# Editing a nanobody against a Bacillota nucleotidyltransferase

The target was a nucleotidyltransferase from Bacillota, possibly a single domain of it: MVDCNRVAVLSLLAAQYGAKRVYLFGSFARGDMTDSSDIDLRIDKGSIKGFQLAGLLLDLEDSLGRPVDLVPTTSLDQRFLDSIHDDEVLLYEAS

The binder was a nanobody that started as: QLQLQESGPGLVKPSETLSLTCTVSGGSVSARNVAWGWIRQPPGKGLEWIGHIDSSGNTYYEPSLENRVTISVDTSKNQFSLKLSSVTAADTAVYYCARLRLIILRLHRGQGTLVTVSS

Computed backbone of the complex, before any changes:
């Protein structure tokens, strides 16, 4: 479970970099994570440039204290998006 | 298993060029869908992405460092490198080399090496 403090930091980072939306999916979203589980995040990039995604990933890993898989929505096909739809959790949306 | 090992001088004089090499084992610097990059952490500060080079040779640098940074690949030695010119005390940091997977973004970092800029 990603706690409220970490969601607040994630939201500040997402806003700082210009992300449109960030979703949690995978074991952390389902609640069946283990000590070895990575955090899976899906991102609608908004105004983020490709170079900046590396910086965002680095900052997220530093803040969350675990390895992060950061997955741009444009890298996913519809079958994958459908498979995570019922379990994913919106963590951040730009206003 | 992928391993990244930084090497280079730990002490660099002001105005000179900081030069580091990363030796890659357990993988190829020519691999598709990855990029090779450099990170630094100045004492008491956060981590900073310096830049990276992709498998096509395109380079992407932090704008504030862009005019002083060169990242390059030596495929014959399975290495990539950082050159940062005209260094000052502000460039003192622990430097990490890294692999960035590009389809699902994921970092693998080396152990880091301290570089001190001092007279």
């Amino acid at each position: 479970m990603v706690d409220c403090n970490r969601v607040a930091v994630l939201s500040l980072l997402a806003a700082q970099y210009g992300a449109k939306r960030v979703y949690l999916f995978g074991s952390f979203a389902r609640g069946d994570m283990t000590d070895s589980s990575d955090i899976d995040l899906r991102i609608d990039k908004g105004s983020i440039k490709g170079f900046q995604l590396a910086g965002l990933l680095l900052d997220l890993e530093d803040s969350l204290g675990r390895p992060v898989d950061l997955v741009p929505t444009t890298s996913l096909d519809q079958r994958f998006l459908d498979s995570i739809h019922d379990d994913e959790v919106l963590l951040y949306e730009a206003s | 298993q992928l391993q990244l090992q930084e090497s280079g001088p730990g002490l660099v004089k002001p105005s000179e060029t900081l030069s580091l090499t990363c030796t890659v084992s357990g993988g190829s610097v020519s691999a598709r869908n990855v990029a090779w990059g450099w990170i630094r952490q100045p004492p008491g500060k956060g981590l900073e992405w310096i830049g990276h080079i992709d498998s096509s040779g395109n380079t992407y640098y932090e704008p504030s460092l862009e005019n002083r940074v060169t990242i390059s690949v030596d495929t014959s030695k399975n290495q990539f490198s950082l050159k940062l010119s005209s260094v000052t005390a502000a460039d003192t940091a622990v430097y990490y080399c890294a692999r960035l997977r590009l389809i699902i973004l994921r970092l693998h970092r080396g152990q880091g090496t301290l570089v001190t800029v001092s007279s």

Residues are numbered sequentially along each chain, not by an antibody scheme. All structures and changes in binding came from computation, not experiment.

The site on the target combined a helix, carrying Phe51, Leu53, Ala54, Leu57 and Leu58, with a strand running from Val68 to Pro72. The nanobody's framework and CDR2 loop lay against the helix, while its CDR3 loop reached both helix and strand. Each design was compared with its parent sequence, the best one up to that point.

## CDR3 around the target's strand

The first edit was Ile103Tyr, at a CDR3 residue whose backbone formed a hydrogen bond with the target's Ser75. The modelled interaction got much weaker. The nanobody could no longer be placed reliably, and a backbone bond alone does not explain why the side chain mattered.

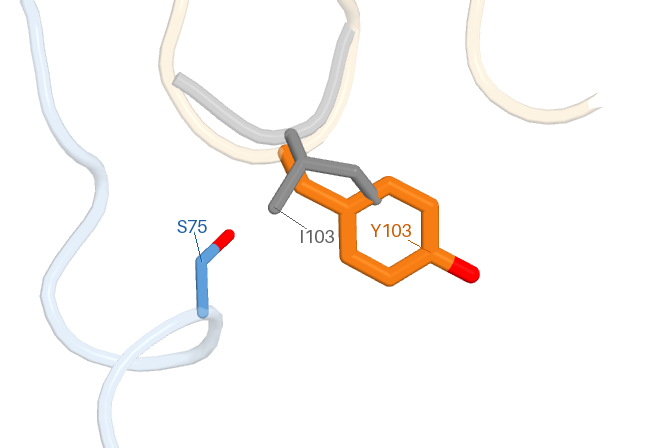
Ile103Tyr beside the target's Ser75, with the old side chain in gray, the new one in orange and target residues in blue. The close-ups each come from a single predicted structure, whose polar contacts are dashed; the text goes by what most predictions agree on, which may be fewer bonds.

Leu105Val shortened a side chain that rested against the target's Leu53, Leu70 and Pro72, at a position also joined to Leu70 by a hydrogen bond between backbones. This design was predicted to bind far worse. Its pose was uncertain, but valine may have been too short to reach that hydrophobic patch.

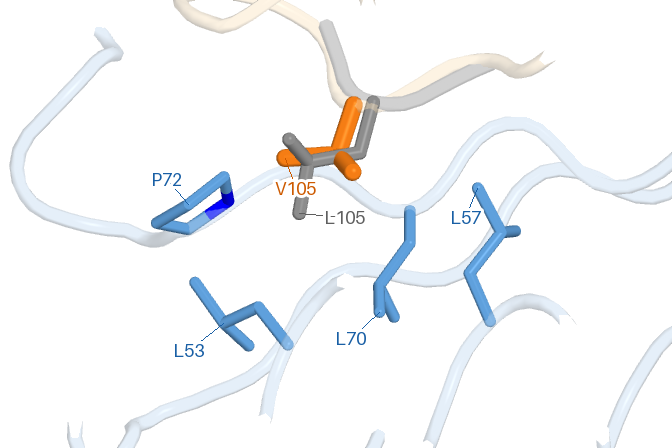
Leu105Val among the target's Leu53, Leu57, Leu70 and Pro72.

Leu105Lys replaced the same leucine with a long, positively charged residue. The modelled interaction weakened sharply, leaving no dependable pose. Burying a charge among nonpolar side chains was probably costly.

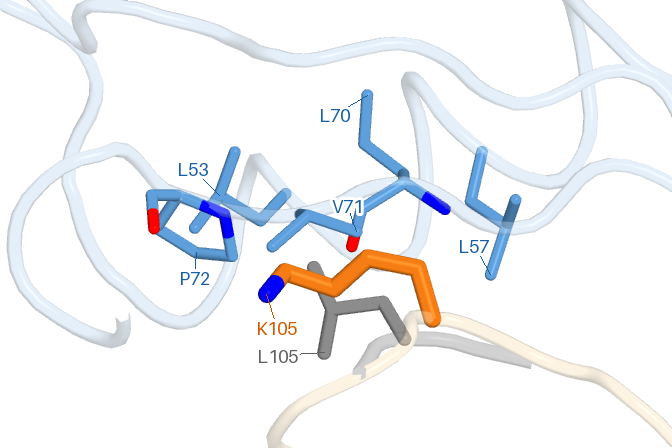
Leu105Lys laid onto the parent's pose, near the target's Leu53, Leu57, Leu70, Val71 and Pro72.

Back beside the target's Ser75, Ile103Leu kept the side chain's size but moved its branch point. The design was predicted to bind worse, and its placement was unclear. Isoleucine branches next to the backbone and favors extended conformations, so it may have helped shape the loop.

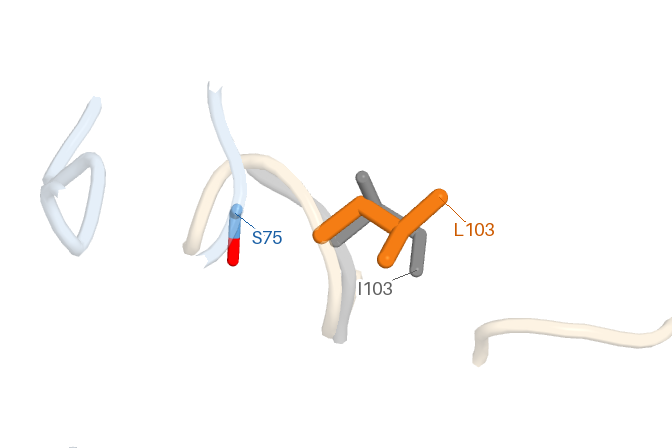
Ile103Leu next to the target's Ser75.

Ile103Ser put a small polar residue at that same backbone contact. The modelled interaction became far weaker, with no trustworthy pose. Like tyrosine and leucine, serine lacks isoleucine's early branch, which fits a possible role in loop shape.

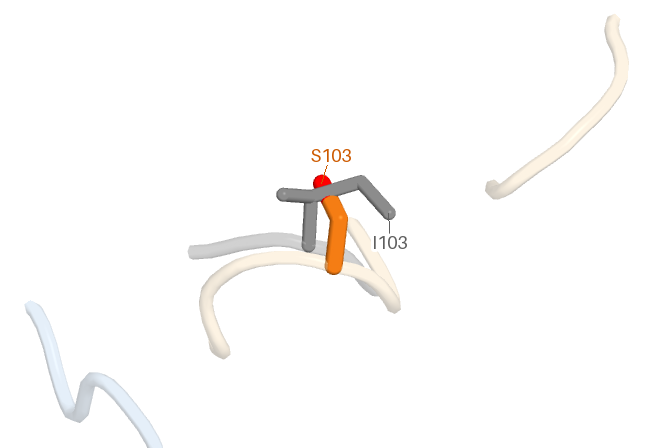
Ile103Ser, with no target residue near enough to be drawn.

## CDR2 and the target's Phe51

Tyr60Val removed a nanobody ring that leaned on the target's Phe51. The result was predicted to bind worse. No clear pose emerged, though the smaller valine plausibly covered less of the phenylalanine.

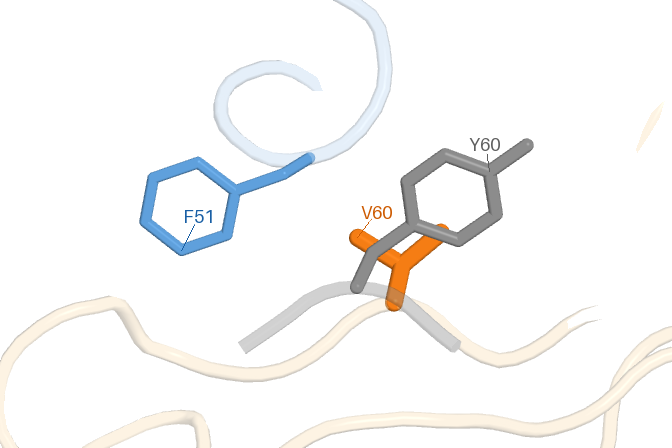
Tyr60Val beside the target's Phe51.

Next door, Tyr61Leu changed a residue that only grazed Phe51. Predicted binding stayed about the same, and the parent sequence was kept. Leucine made no consistent contact with the target, suggesting that this position contributed little to the interface.

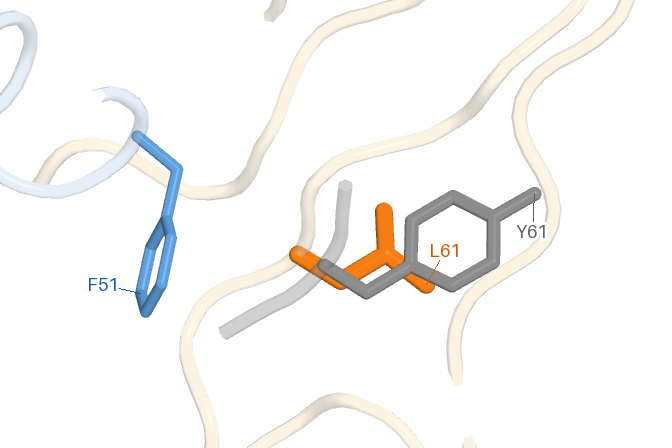
Tyr61Leu near the target's Phe51.

## CDR3 between helix and strand

Leu107Asn swapped a leucine lying against the target's Leu57 and Leu58 for a polar residue of similar size. The modelled interaction got much weaker, and the complex was poorly defined. An amide likely made a poor partner for those greasy side chains.

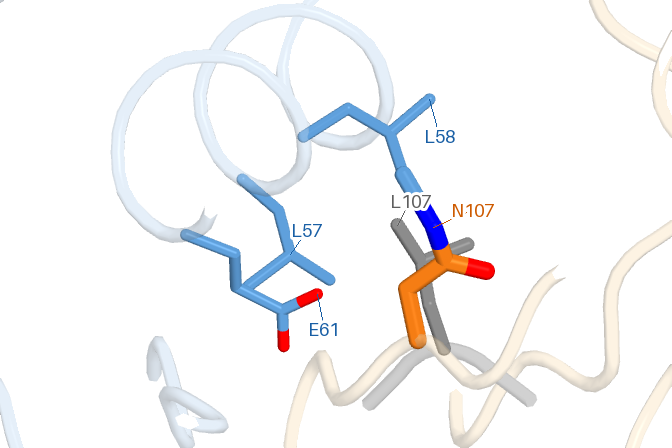
Leu107Asn facing the target's Leu57, Leu58 and Glu61.

Leu105Ile rearranged the side chain that met the target's Leu53, Leu70 and Pro72. It was predicted to bind far worse, without a reliable pose. Since the two residues are isomers, shape apparently mattered here as well as hydrophobicity.

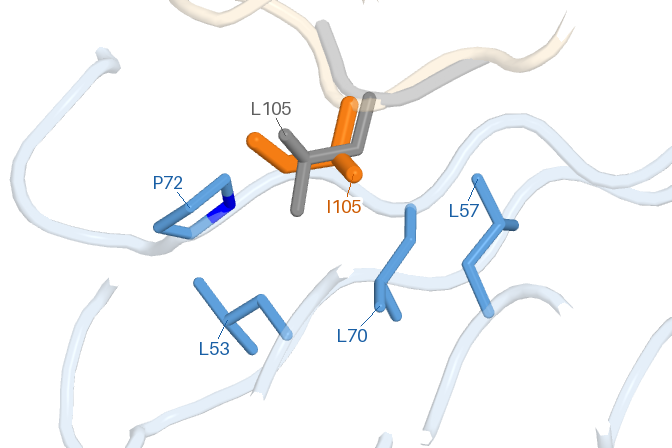
Leu105Ile with the target's Leu53, Leu57, Leu70 and Pro72.

Ile104Ser trimmed a residue that lay across Asp69 and Val71 on the target's strand. A large weakening of the modelled interaction followed. The new contacts were uncertain, but serine may have given up both nonpolar packing and isoleucine's preference for an extended backbone.

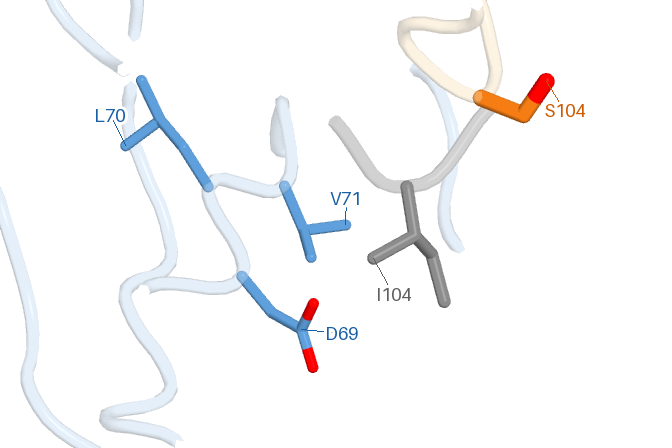
Ile104Ser alongside the target's Asp69, Leu70 and Val71.

Leu107Tyr brought an aromatic ring to the contact with the target's Leu57 and Leu58. The design was predicted to bind about as well as its parent and was not carried forward. Tyrosine kept that packing and added a hydrogen bond to the backbone of the target's Ala54. Elsewhere, the nanobody's Leu100 now touched Ala54 and its Leu47 backbone bonded to the target's Asp62, while its Trp49 lost contact with the target's Leu58. These shifts may have cancelled out.

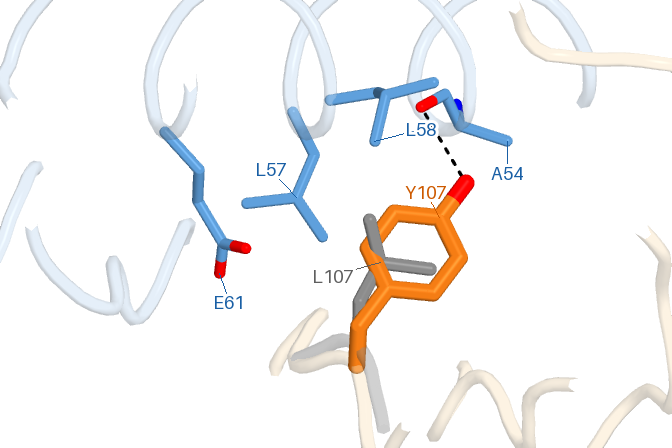
Leu107Tyr by the target's Ala54, Leu57, Leu58 and Glu61.

Arg106Phe replaced the arginine that formed salt bridges with the target's Asp38 and Asp69. The modelled interaction was far weaker, and no convincing pose remained. A neutral ring cannot pair with carboxylates, so the lost charge was the likely cause.

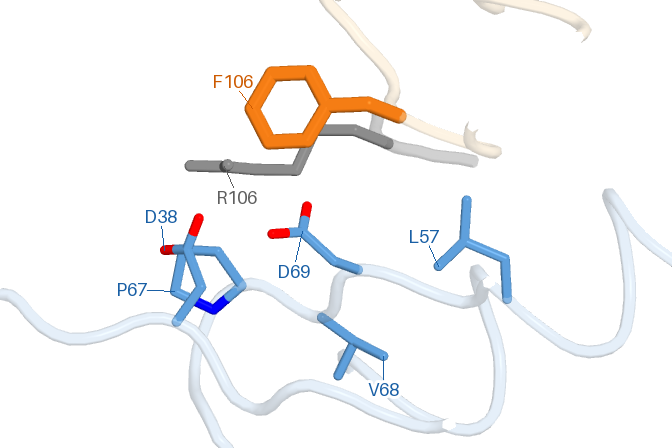
Arg106Phe near the target's Asp38, Leu57, Pro67, Val68 and Asp69.

## The patch around the target's Leu53, Leu70 and Pro72

Leu105Asn placed an amide where leucine had touched this patch. The design was predicted to bind much worse and could not be positioned with confidence. Asparagine probably gained too little from these nonpolar neighbors to repay shedding its water.

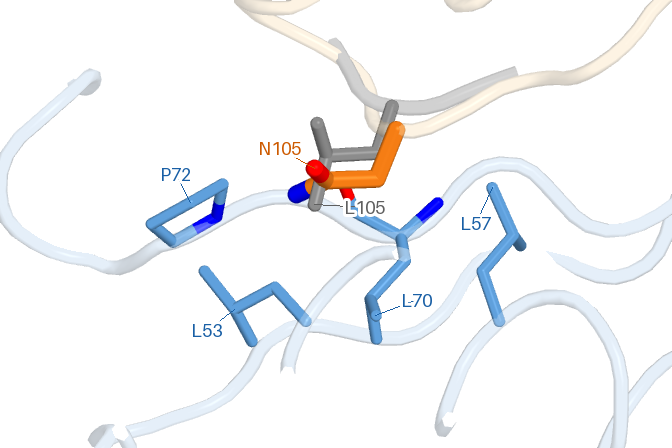
Leu105Asn overlaid on the parent's pose, with the target's Leu53, Leu57, Leu70 and Pro72.

Leu105Phe offered the same patch an aromatic ring in place of leucine. The modelled interaction weakened greatly. With the pose in doubt, the contacts gave no explanation, though this particular ring may have fitted poorly.

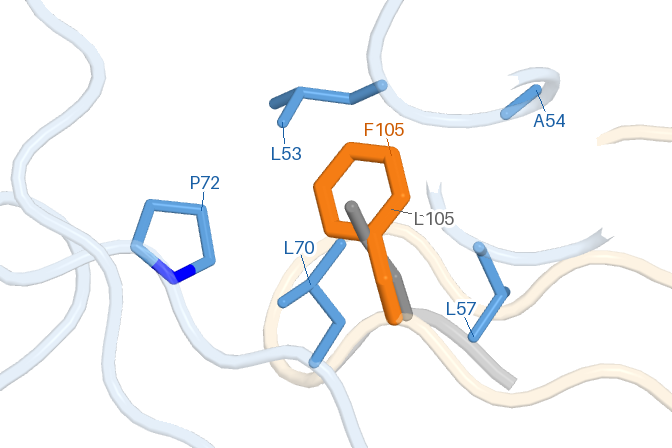
Leu105Phe amid the target's Leu53, Ala54, Leu57, Leu70 and Pro72.

Leu105Trp exchanged the leucine on that patch for a larger, fused ring system. This design was predicted to bind far better and became the parent sequence. Tryptophan retained the contacts with the target's Leu53, Leu70 and Pro72, including the backbone bond to Leu70, and also reached Ala54. Its broad indole may have filled the space between helix and strand in a way that phenylalanine and the other replacements could not. The bond from the nanobody's Ile103 to the target's Ser75 disappeared, so it was apparently dispensable in this design.

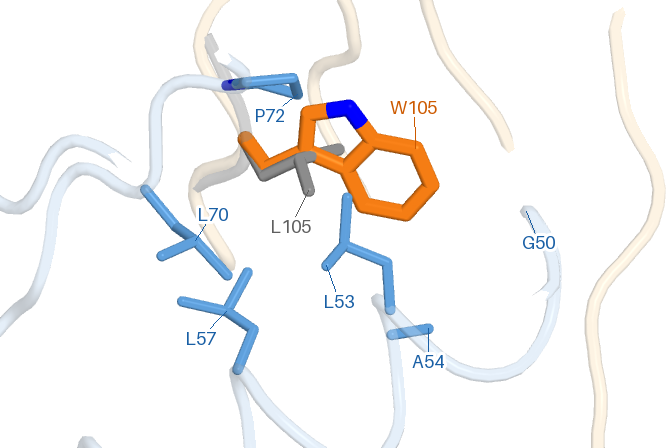
Leu105Trp among the target's Gly50, Leu53, Ala54, Leu57, Leu70 and Pro72.

## The helix face at the target's Leu57 and Leu58

With Trp105 in place in the nanobody, Leu107Ile moved the branch of the side chain touching Leu57 and Leu58. The modelled interaction got stronger, and this design became the parent sequence. Isoleucine touched the same residues, so the contacts did not explain the gain, although a snugger fit or steadier loop is possible.

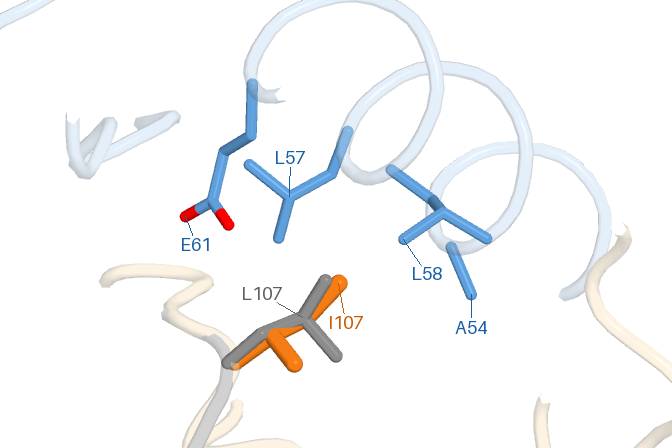
Leu107Ile beside the target's Ala54, Leu57, Leu58 and Glu61.

Ile107Asn then made the residue facing those leucines polar. It was predicted to bind far worse, so isoleucine stayed. As with asparagine here before, there was no credible pose, which again suggested a need for hydrophobic surface.

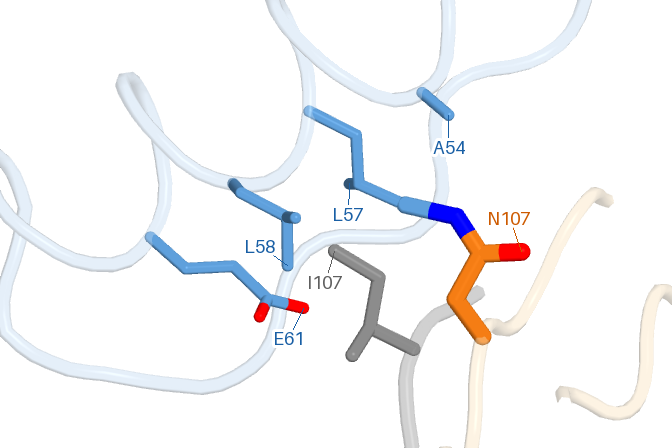
Ile107Asn near the target's Ala54, Leu57, Leu58 and Glu61.

## The whole interface

The best design carried Leu105Trp and Leu107Ile: QLQLQESGPGLVKPSETLSLTCTVSGGSVSARNVAWGWIRQPPGKGLEWIGHIDSSGNTYYEPSLENRVTISVDTSKNQFSLKLSSVTAADTAVYYCARLRLIIWRIHRGQGTLVTVSS

It was predicted to bind far better than the starting nanobody, and its interface was modelled with confidence.

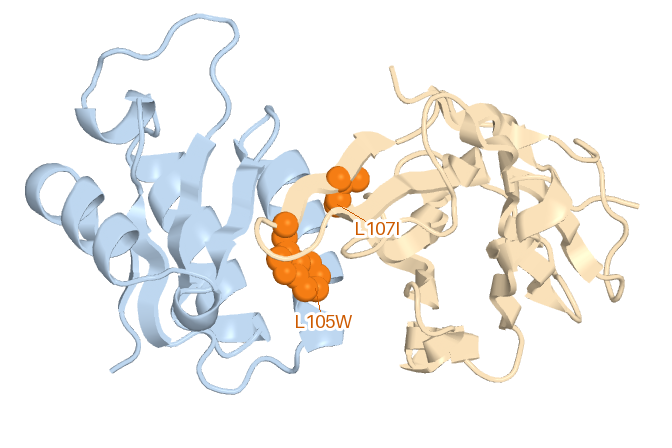
The final complex, with the target in pale blue, the nanobody in pale orange and its edited Trp105 and Ile107 side chains as orange spheres.

The predictions favored a binder whose CDR3 residues 104 to 107 spanned the target's strand and helix. That meant a hydrophobic Ile104 over the strand, Trp105 on the nonpolar patch with its backbone bonded to the target's Leu70, and a positive Arg106 facing the target's Asp38 and Asp69. Position 107 needed hydrophobic surface against the helix, where isoleucine did better than leucine in the presence of Trp105. In support, the predictions favored keeping the nanobody's Ile103, and its aromatic Tyr60 against the target's Phe51. The nanobody's Ile39, Leu47, Trp49 and His52 also met the helix but were never varied.

They disfavored serine at 104, asparagine or lysine at 105, asparagine at 107, and trading the charge at 106 for a neutral ring. Hydrophobicity alone was not enough at 105: valine, isoleucine and phenylalanine were all predicted to bind far worse than leucine, and among the residues tried, only tryptophan improved on it.